Designing a minibinder against a DUF3108 protein

The target is a DUF3108 domain-containing protein from Saprospirales bacterium.

Target sequence: MKLIPFLLHLGTFALFFSSLSAQQRVYDQYIRSNKVGTLSVSWEKDAEQSTKKVRVESNVSVNLLVVRATVDYLGISRFEDGVLKSSEIRILRDGKPHQNATTQKRRGRYLAHIDEERKWIDRAAIHFSSLLLYVKEPKGIEEVYAEADGIFNKLVYCGDGEYELFVKGSRNNYYHYEGGVLVKAVLDHWIAPITLKLRE

Starting binder: DDSDSDIDLLLDILNALKKKAKKEDSSDSDESEVQREFVKKFKDAVESGDFEALKKVIKDPLFNMLTFPFGRKS

A model of the two together, with the target as the first chain:
Amino acid sequence: MKLIPFLLHLGTFALFFSSLSAQQRVYDQYIRSNKVGTLSVSWEKDAEQSTKKVRVESNVSVNLLVVRATVDYLGISRFEDGVLKSSEIRILRDGKPHQNATTQKRRGRYLAHIDEERKWIDRAAIHFSSLLLYVKEPKGIEEVYAEADGIFNKLVYCGDGEYELFVKGSRNNYYHYEGGVLVKAVLDHWIAPITLKLRE
Amino acid sequence: DDSDSDIDLLLDILNALKKKAKKEDSSDSDESEVQREFVKKFKDAVESGDFEALKKVIKDPLFNMLTFPFGRKS
């Protein structure tokens, strides 16, 4: 009798703990057919199943015959009741700081620091940002906050779970979802596209 | 097959720079200004014959490409 109540408490604790566990996906990054790195996303949900925190880490390394380059990316965004509270982006090139961006909700608006420049964002609430593209399908979303640049990009649904993100310079990113999960992204660059594929 | 794919990416960079070097400056975007800077450094490095300068002019566009998914700072 006493052992059964104890096992029920352990079962309840495990279910509660499992509800608070971080979830993760990993993407392999390709240029042409060669794997150049990985992108991992992890996120936490609150009791209402809203995303509370998202963390994206990307590590890319290319070794050409005459040159070597690495790019490391870390992005963190925090949400409260579905509204962006804060974000931080750091980009390293060959281990050295290249780009830093923060966004904080301040006095009913947002204050962003894009590298060393302050920028006020005259929005009362930001509901969807670029890091969330790796977490969930952006259903009904037409505007995405870019944490690294402090700007908003247009998002267009193309059908069949595919979305086109319109980025500055007339280059577009494409995101493909199956069952609400990002399975592939194509990040179009004037030199060559980078393709992300969900790892099994 | 790693060396073949590395050569292909190197050729992509060189061809993209060469293509931009042949074009007249008709673009009005911030991205065009960044590309023009890469092209200028590429032309200067080729004319100088400086191998270290040439490696640098390839590396900057490569960094730009690898950084692009996350930010637009060149």

All structures and binding changes described here are computed predictions, not measurements.

1. Does the D8E/D12L/L66I candidate lose affinity for the target? Yes, the predicted loss is large, and the starting binder remains the parent. In the parent's first helix, D8 grazes target R32 and D12 forms a salt bridge with it, while L66 in the third helix rests against target V60, V62 and V71. Isoleucine branches closer to the backbone than leucine and may fit that patch poorly. The candidate cannot be placed reliably on the target, however, so the cause stays uncertain.

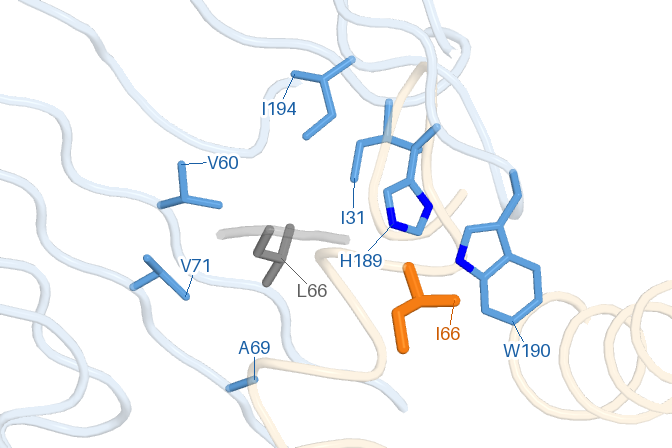
Binder L66I near target V60, A69 and V71, with the candidate overlaid on the parent's pose, the old side chain gray, the new one orange and target residues blue. Dashes in these pictures mark polar contacts in a single prediction; a bond that most other predictions lack is treated as absent in the text.

2. Is L10H/K59E/F70V a stronger binder, a weaker binder, or no different? It is predicted to be weaker and is dropped. Binder K59, in the third helix, forms a salt bridge with target D94 and a hydrogen bond to the backbone of target R68. Glutamate makes neither, a plausible cost. In the binder's tail, valine at 70 keeps target Y73 and adds Y134 but loses L39 and S58. Binder H10 still touches target L64 and adds a hydrogen bond to the target's L65 backbone.

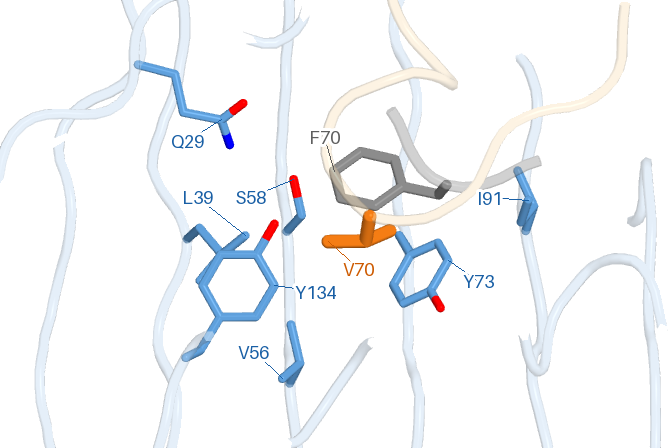
Binder F70V with target L39, S58, Y73 and Y134.

3. What does L66V/S74Q do to target engagement? It probably weakens it, so the parent stays. At the binder's end, glutamine keeps the backbone hydrogen bond that S74 makes to target R93. The shorter valine at binder position 66 still meets target V60 and V71, but loses V62 and touches I194 instead. A poorer fit in this hydrophobic patch seems the likelier cause.

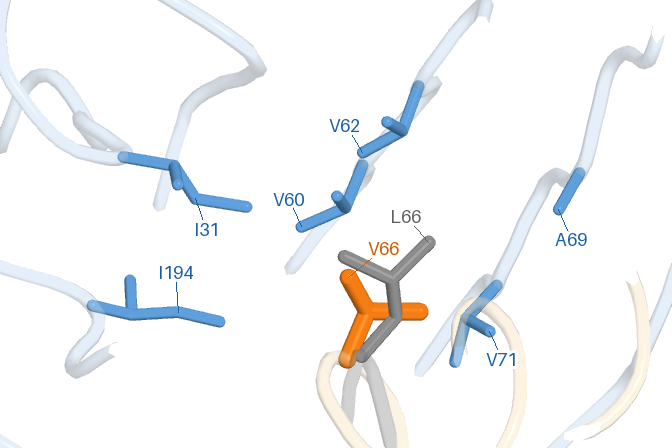
Binder L66V among target V60, V62, V71 and I194.

4. Does F70L/R72H cost affinity? No, predicted affinity is preserved, and without a gain the parent is kept. Leucine at binder position 70 holds target Y73 but gives up L39 and S58, so those two contacts appear dispensable. Next along the tail, histidine at 72 loses arginine's contacts with target K168, keeps V167, and adds a side-chain hydrogen bond to target D149 alongside the existing backbone one.

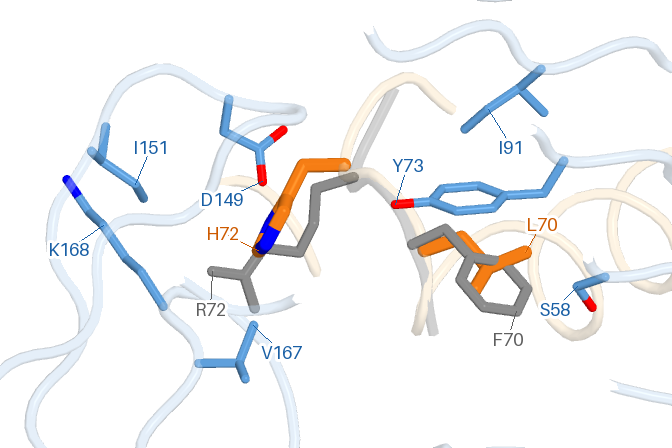
Binder F70L and R72H with target S58, Y73, D149, V167 and K168.

5. Where does S5G/P61A/M65L belong: stronger, weaker or unchanged? It is modelled as stronger and becomes the parent. In the third helix, leucine at 65 keeps methionine's contacts with target I31, H189 and I191 and trades A192 for I194. Alanine at 61, like proline, only brushes target I191, but generally suits a helix better. Glycine at 5 loses serine's hydrogen bond to target N34. Binder L10 also reaches target V66, and binder N64 gains a hydrogen bond to target W190. Better hydrophobic fit or a steadier helix could explain the gain, but no change is tested alone.

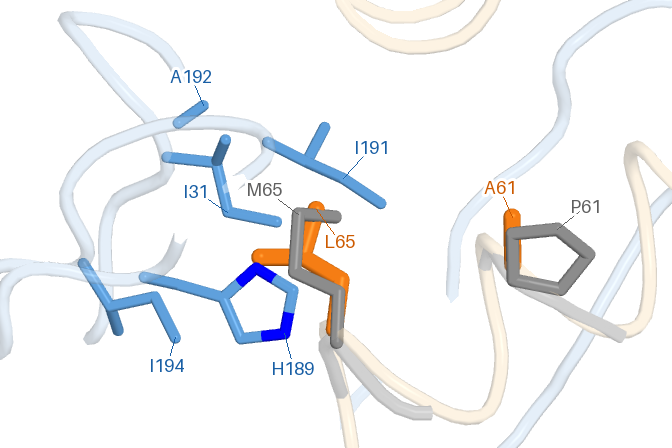
Binder M65L and P61A with target I31, H189, I191, A192 and I194.

6. How does L9F/K59E affect engagement? The prediction is weaker engagement, and neither change is kept. Phenylalanine at 9, in the binder's first helix, touches the same target residues as leucine: I31, V62 and L64. Glutamate at 59 again forfeits the bonds to target R68 and D94, and now puts a negative charge near D94. Both K59E candidates fare worse, which suggests that lysine matters here, although the bulkier F9 could contribute.

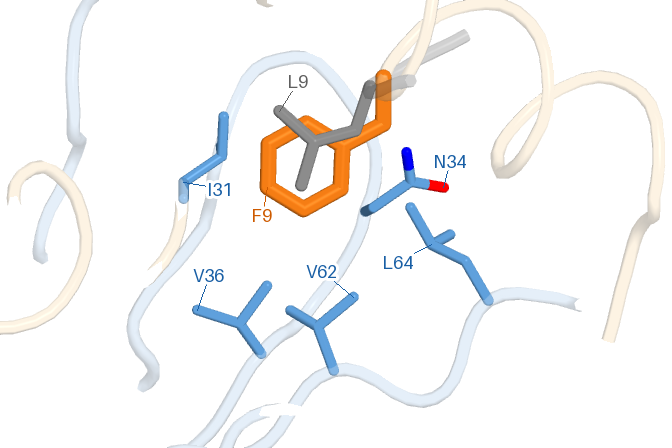
Binder L9F beside target I31, V62 and L64.

7. Is affinity lost with L17N/L66D? Yes, predicted affinity falls sharply, and the candidate is discarded. No dependable bound structure emerges, so only the parent's contacts offer clues. Binder L17 hardly reaches target W190, whereas binder L66 lies against target V60, V62 and V71. Burying a charged aspartate among valines would be costly, though asparagine might also unsettle the first helix.

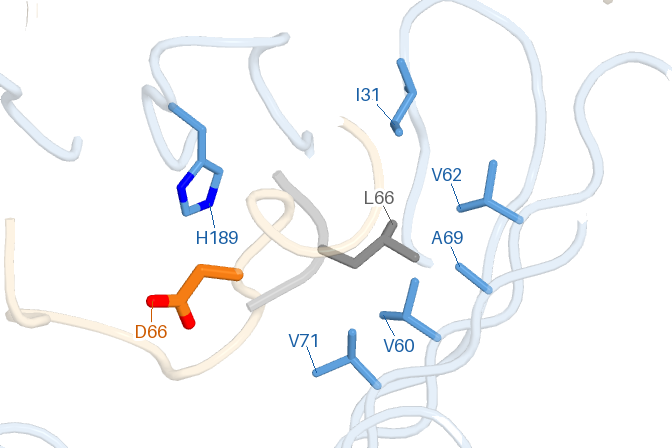
Binder L66D with target V60, V62, A69 and V71.

8. Does A61M/K73I bind more strongly, more weakly, or about the same? About the same, by prediction, so the parent stands. The longer methionine at binder position 61 reaches target W190 and I191. In the tail, position 73 leaves target H98 and, as isoleucine, lies against target G169 and S170. Binder L10 and I13 lose their contacts with target V66 and I191, respectively, so gains and losses may cancel.

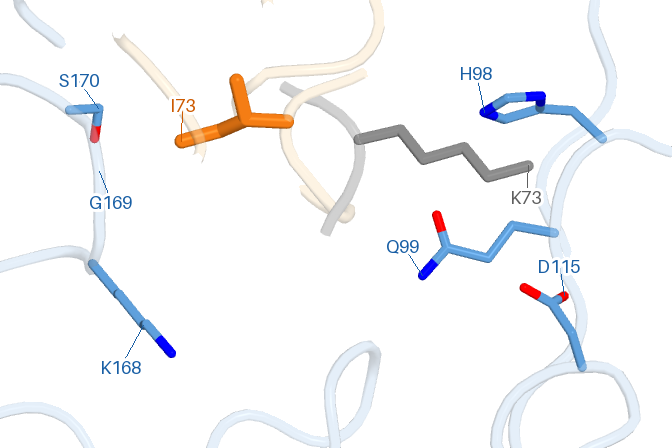
Binder K73I with target H98, G169 and S170.

9. What follows for engagement from D6T/Q35Y/P69K? Probably no change, and the parent is retained. Threonine at binder position 6 settles against target L64, and tyrosine at 35, in the second helix, meets target W190 as glutamine does. In the tail, lysine at 69 gives up proline's contacts with target L187 and I194 but hydrogen bonds to the target backbone at R171 and D188. Polar contacts may be compensating for hydrophobic ones.

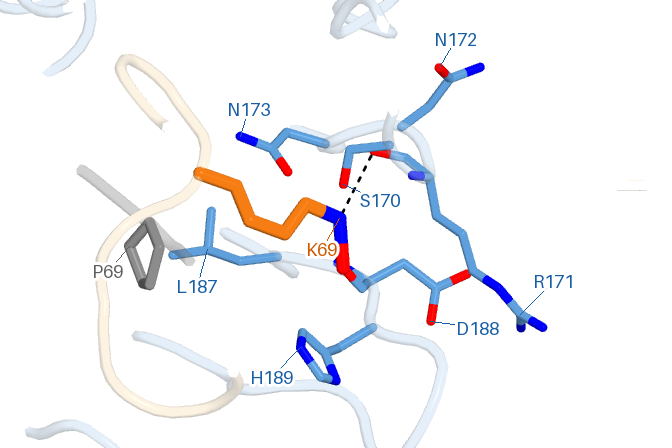
Binder P69K near target R171, L187 and D188.

10. Does the L17W/F63D/K73Q candidate lose affinity? Yes, it is expected to, and it is set aside. Binder F63, in the third helix, covers target A69, V71, R93 and D94. Aspartate retains only the R93 contact and brings a like charge close to D94. Binder W17 gains contact with target W190, while binder Q73 leaves target H98 for D149 and V167. As with K59E, repulsion from target D94 is a reasonable suspect.

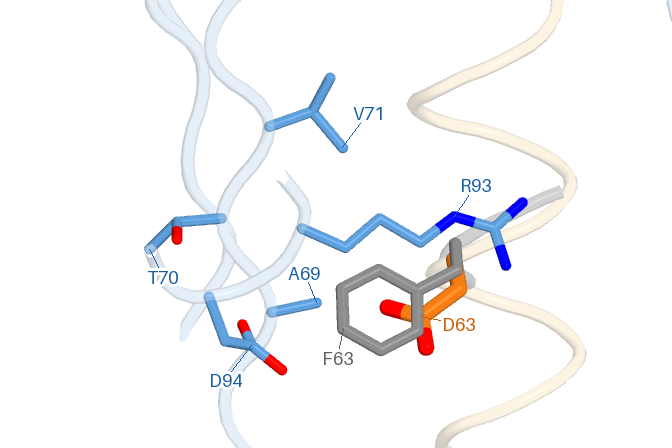
Binder F63D with target A69, V71, R93 and D94.

11. Is Q35E/G71N stronger, weaker or unchanged? Its computed binding is essentially unchanged, and the parent stays. Glutamate at binder position 35 keeps target W190 and adds a salt bridge to target R171. In the tail, G71 only skims target Q99, A148 and D149, whereas asparagine hydrogen bonds to Q99. These additions may be offset as binder K20 comes near the like-charged target R171 and binder F63 loses target V71.

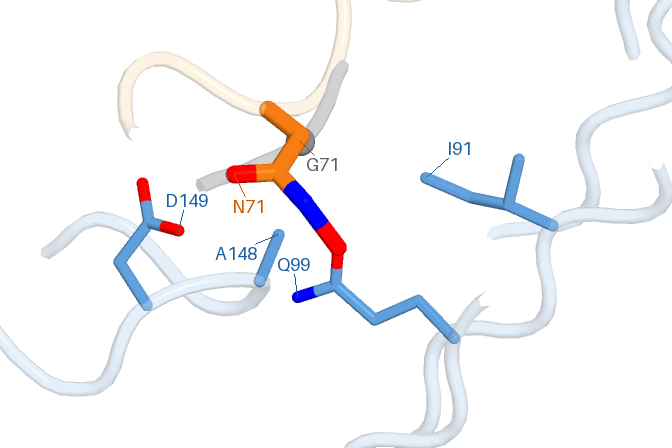
Binder G71N with target Q99, A148 and D149.

12. What is the consequence of D2Y/D12R/N64L for engagement? Probably none, so the changes are not carried forward. Arginine at binder position 12 replaces the salt bridge to target R32 with a like-charge encounter, but hydrogen bonds to the target's I191 backbone. Binder D8 takes over the salt bridge, which may cushion the reversal. Leucine at binder position 64 touches target H189 and W190 without asparagine's hydrogen bonds, and position 2 shifts from target N63 to target L65.

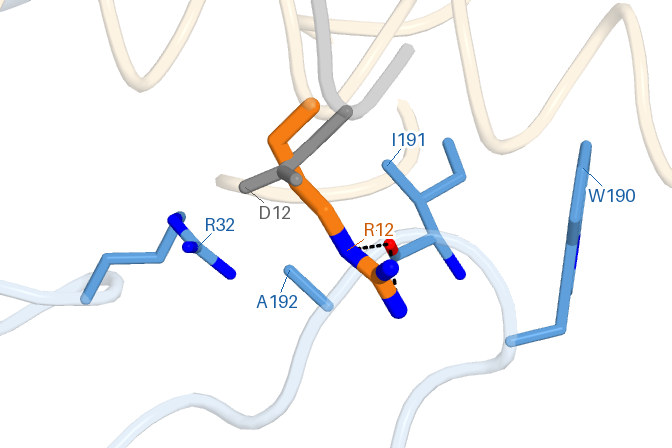
Binder D12R near target R32 and I191.

13. Does D6R/I13T/L66S give up affinity? Yes, the modelled drop is large, and the parent is kept. Serine at binder position 66 still touches target V60 and V71 but loses V62, and offers a small polar group to a hydrophobic patch. In the first helix, threonine at 13 retains little of isoleucine's contact with target I191, while arginine at 6 lies against target N63. Poorer coverage of both hydrophobic sites probably accounts for the drop.

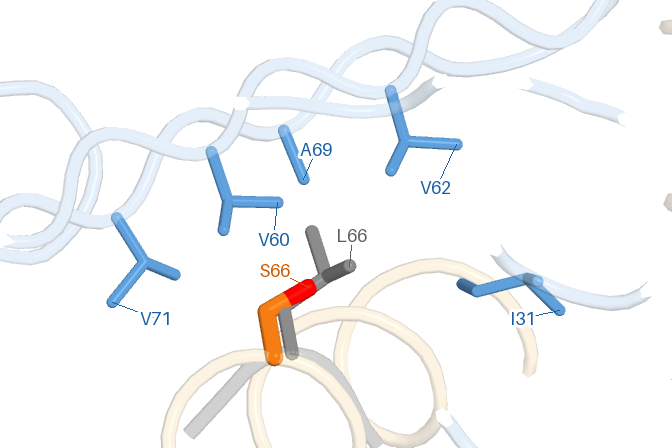
Binder L66S among target V60, V62 and V71.

14. Which describes A61V/F63V: stronger, weaker or no change? No change is predicted, and the parent remains. Valine at binder position 61 makes firmer contact with target I191. Valine at 63 keeps only target R93, as aspartate did in candidate 10, but carries no charge. This suggests that the aromatic ring is dispensable and that charge was the greater problem there, though the accompanying changes differ.

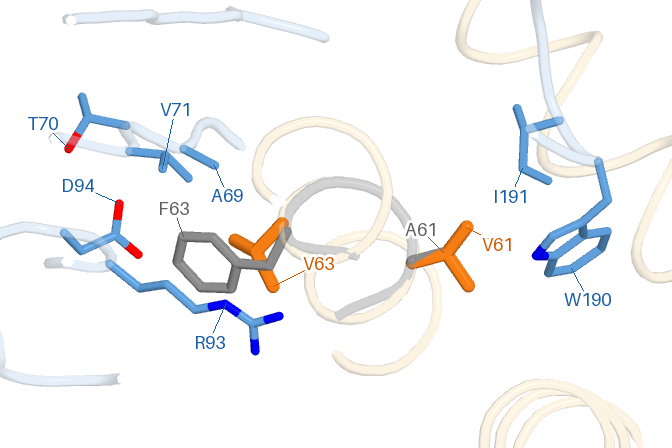
Binder F63V and A61V with target A69, V71, R93, D94 and I191.

15. What does D44K/G71T mean for engagement? Probably stronger engagement, and this candidate becomes the parent. Position 44, in the binder's second helix, has no lasting target contact with either residue. Threonine at 71 rests against target I91 and hydrogen bonds to both Q99 and D149, whereas asparagine engaged only Q99. Binder T67 shifts from target I91 toward V71 and R93. Threonine's mix of methyl and hydroxyl groups plausibly suits this site, but an indirect effect of D44K cannot be excluded.

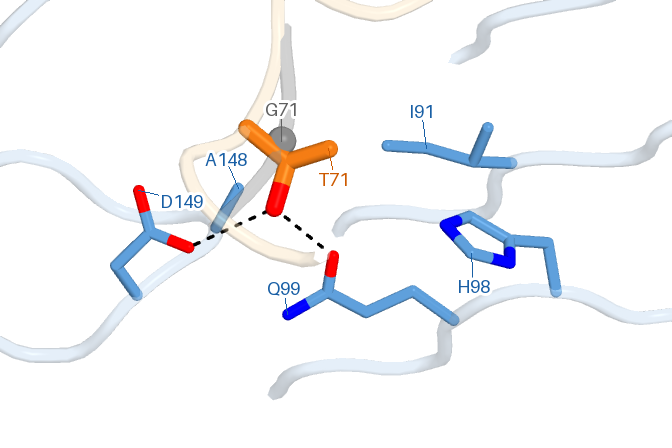
Binder G71T with target I91, Q99 and D149.

The best design carries S5G/D44K/P61A/M65L/G71T. It is predicted to bind far better than the starting binder, with a confidently modelled interface.

Final binder: DDSDGDIDLLLDILNALKKKAKKEDSSDSDESEVQREFVKKFKKAVESGDFEALKKVIKDALFNLLTFPFTRKS

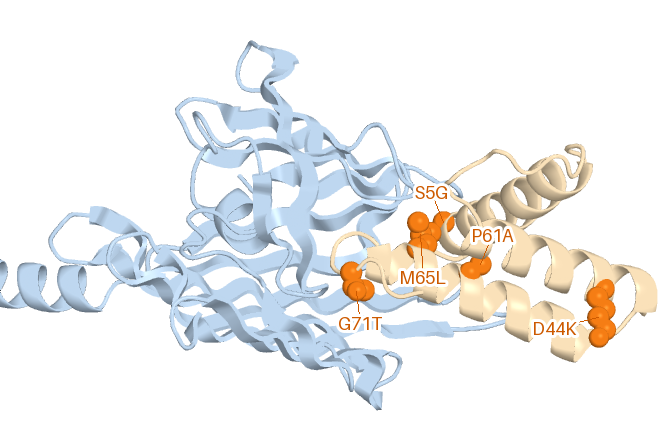
The final complex, with the target pale blue, the binder pale orange and side chains that differ from the start as orange spheres.

The predictions favor a binder that covers the target's hydrophobic strands. Leucine at binder position 66, against target V60, V62 and V71, is the clearest preference: every candidate with isoleucine, valine, aspartate or serine there fares worse, though each carries other changes. Around it, the best design sets L9, L10 and L62 against target L64, I13 and L65 against target I191, and A16 and F38 against target W190. These sites appear to suit nonpolar side chains.

Near target D94, the predictions favor lysine at binder position 59 and an uncharged hydrophobic residue at 63. In the binder's tail, they favor threonine at 71, which can touch target I91 while hydrogen bonding to Q99 and D149. Binder positions 12, 35, 61, 64, 69 and 72 appear more tolerant, and extra contacts there bring no clear gain. The changes to avoid are acidic residues facing target D94 and any shorter, beta-branched or polar replacement for binder L66.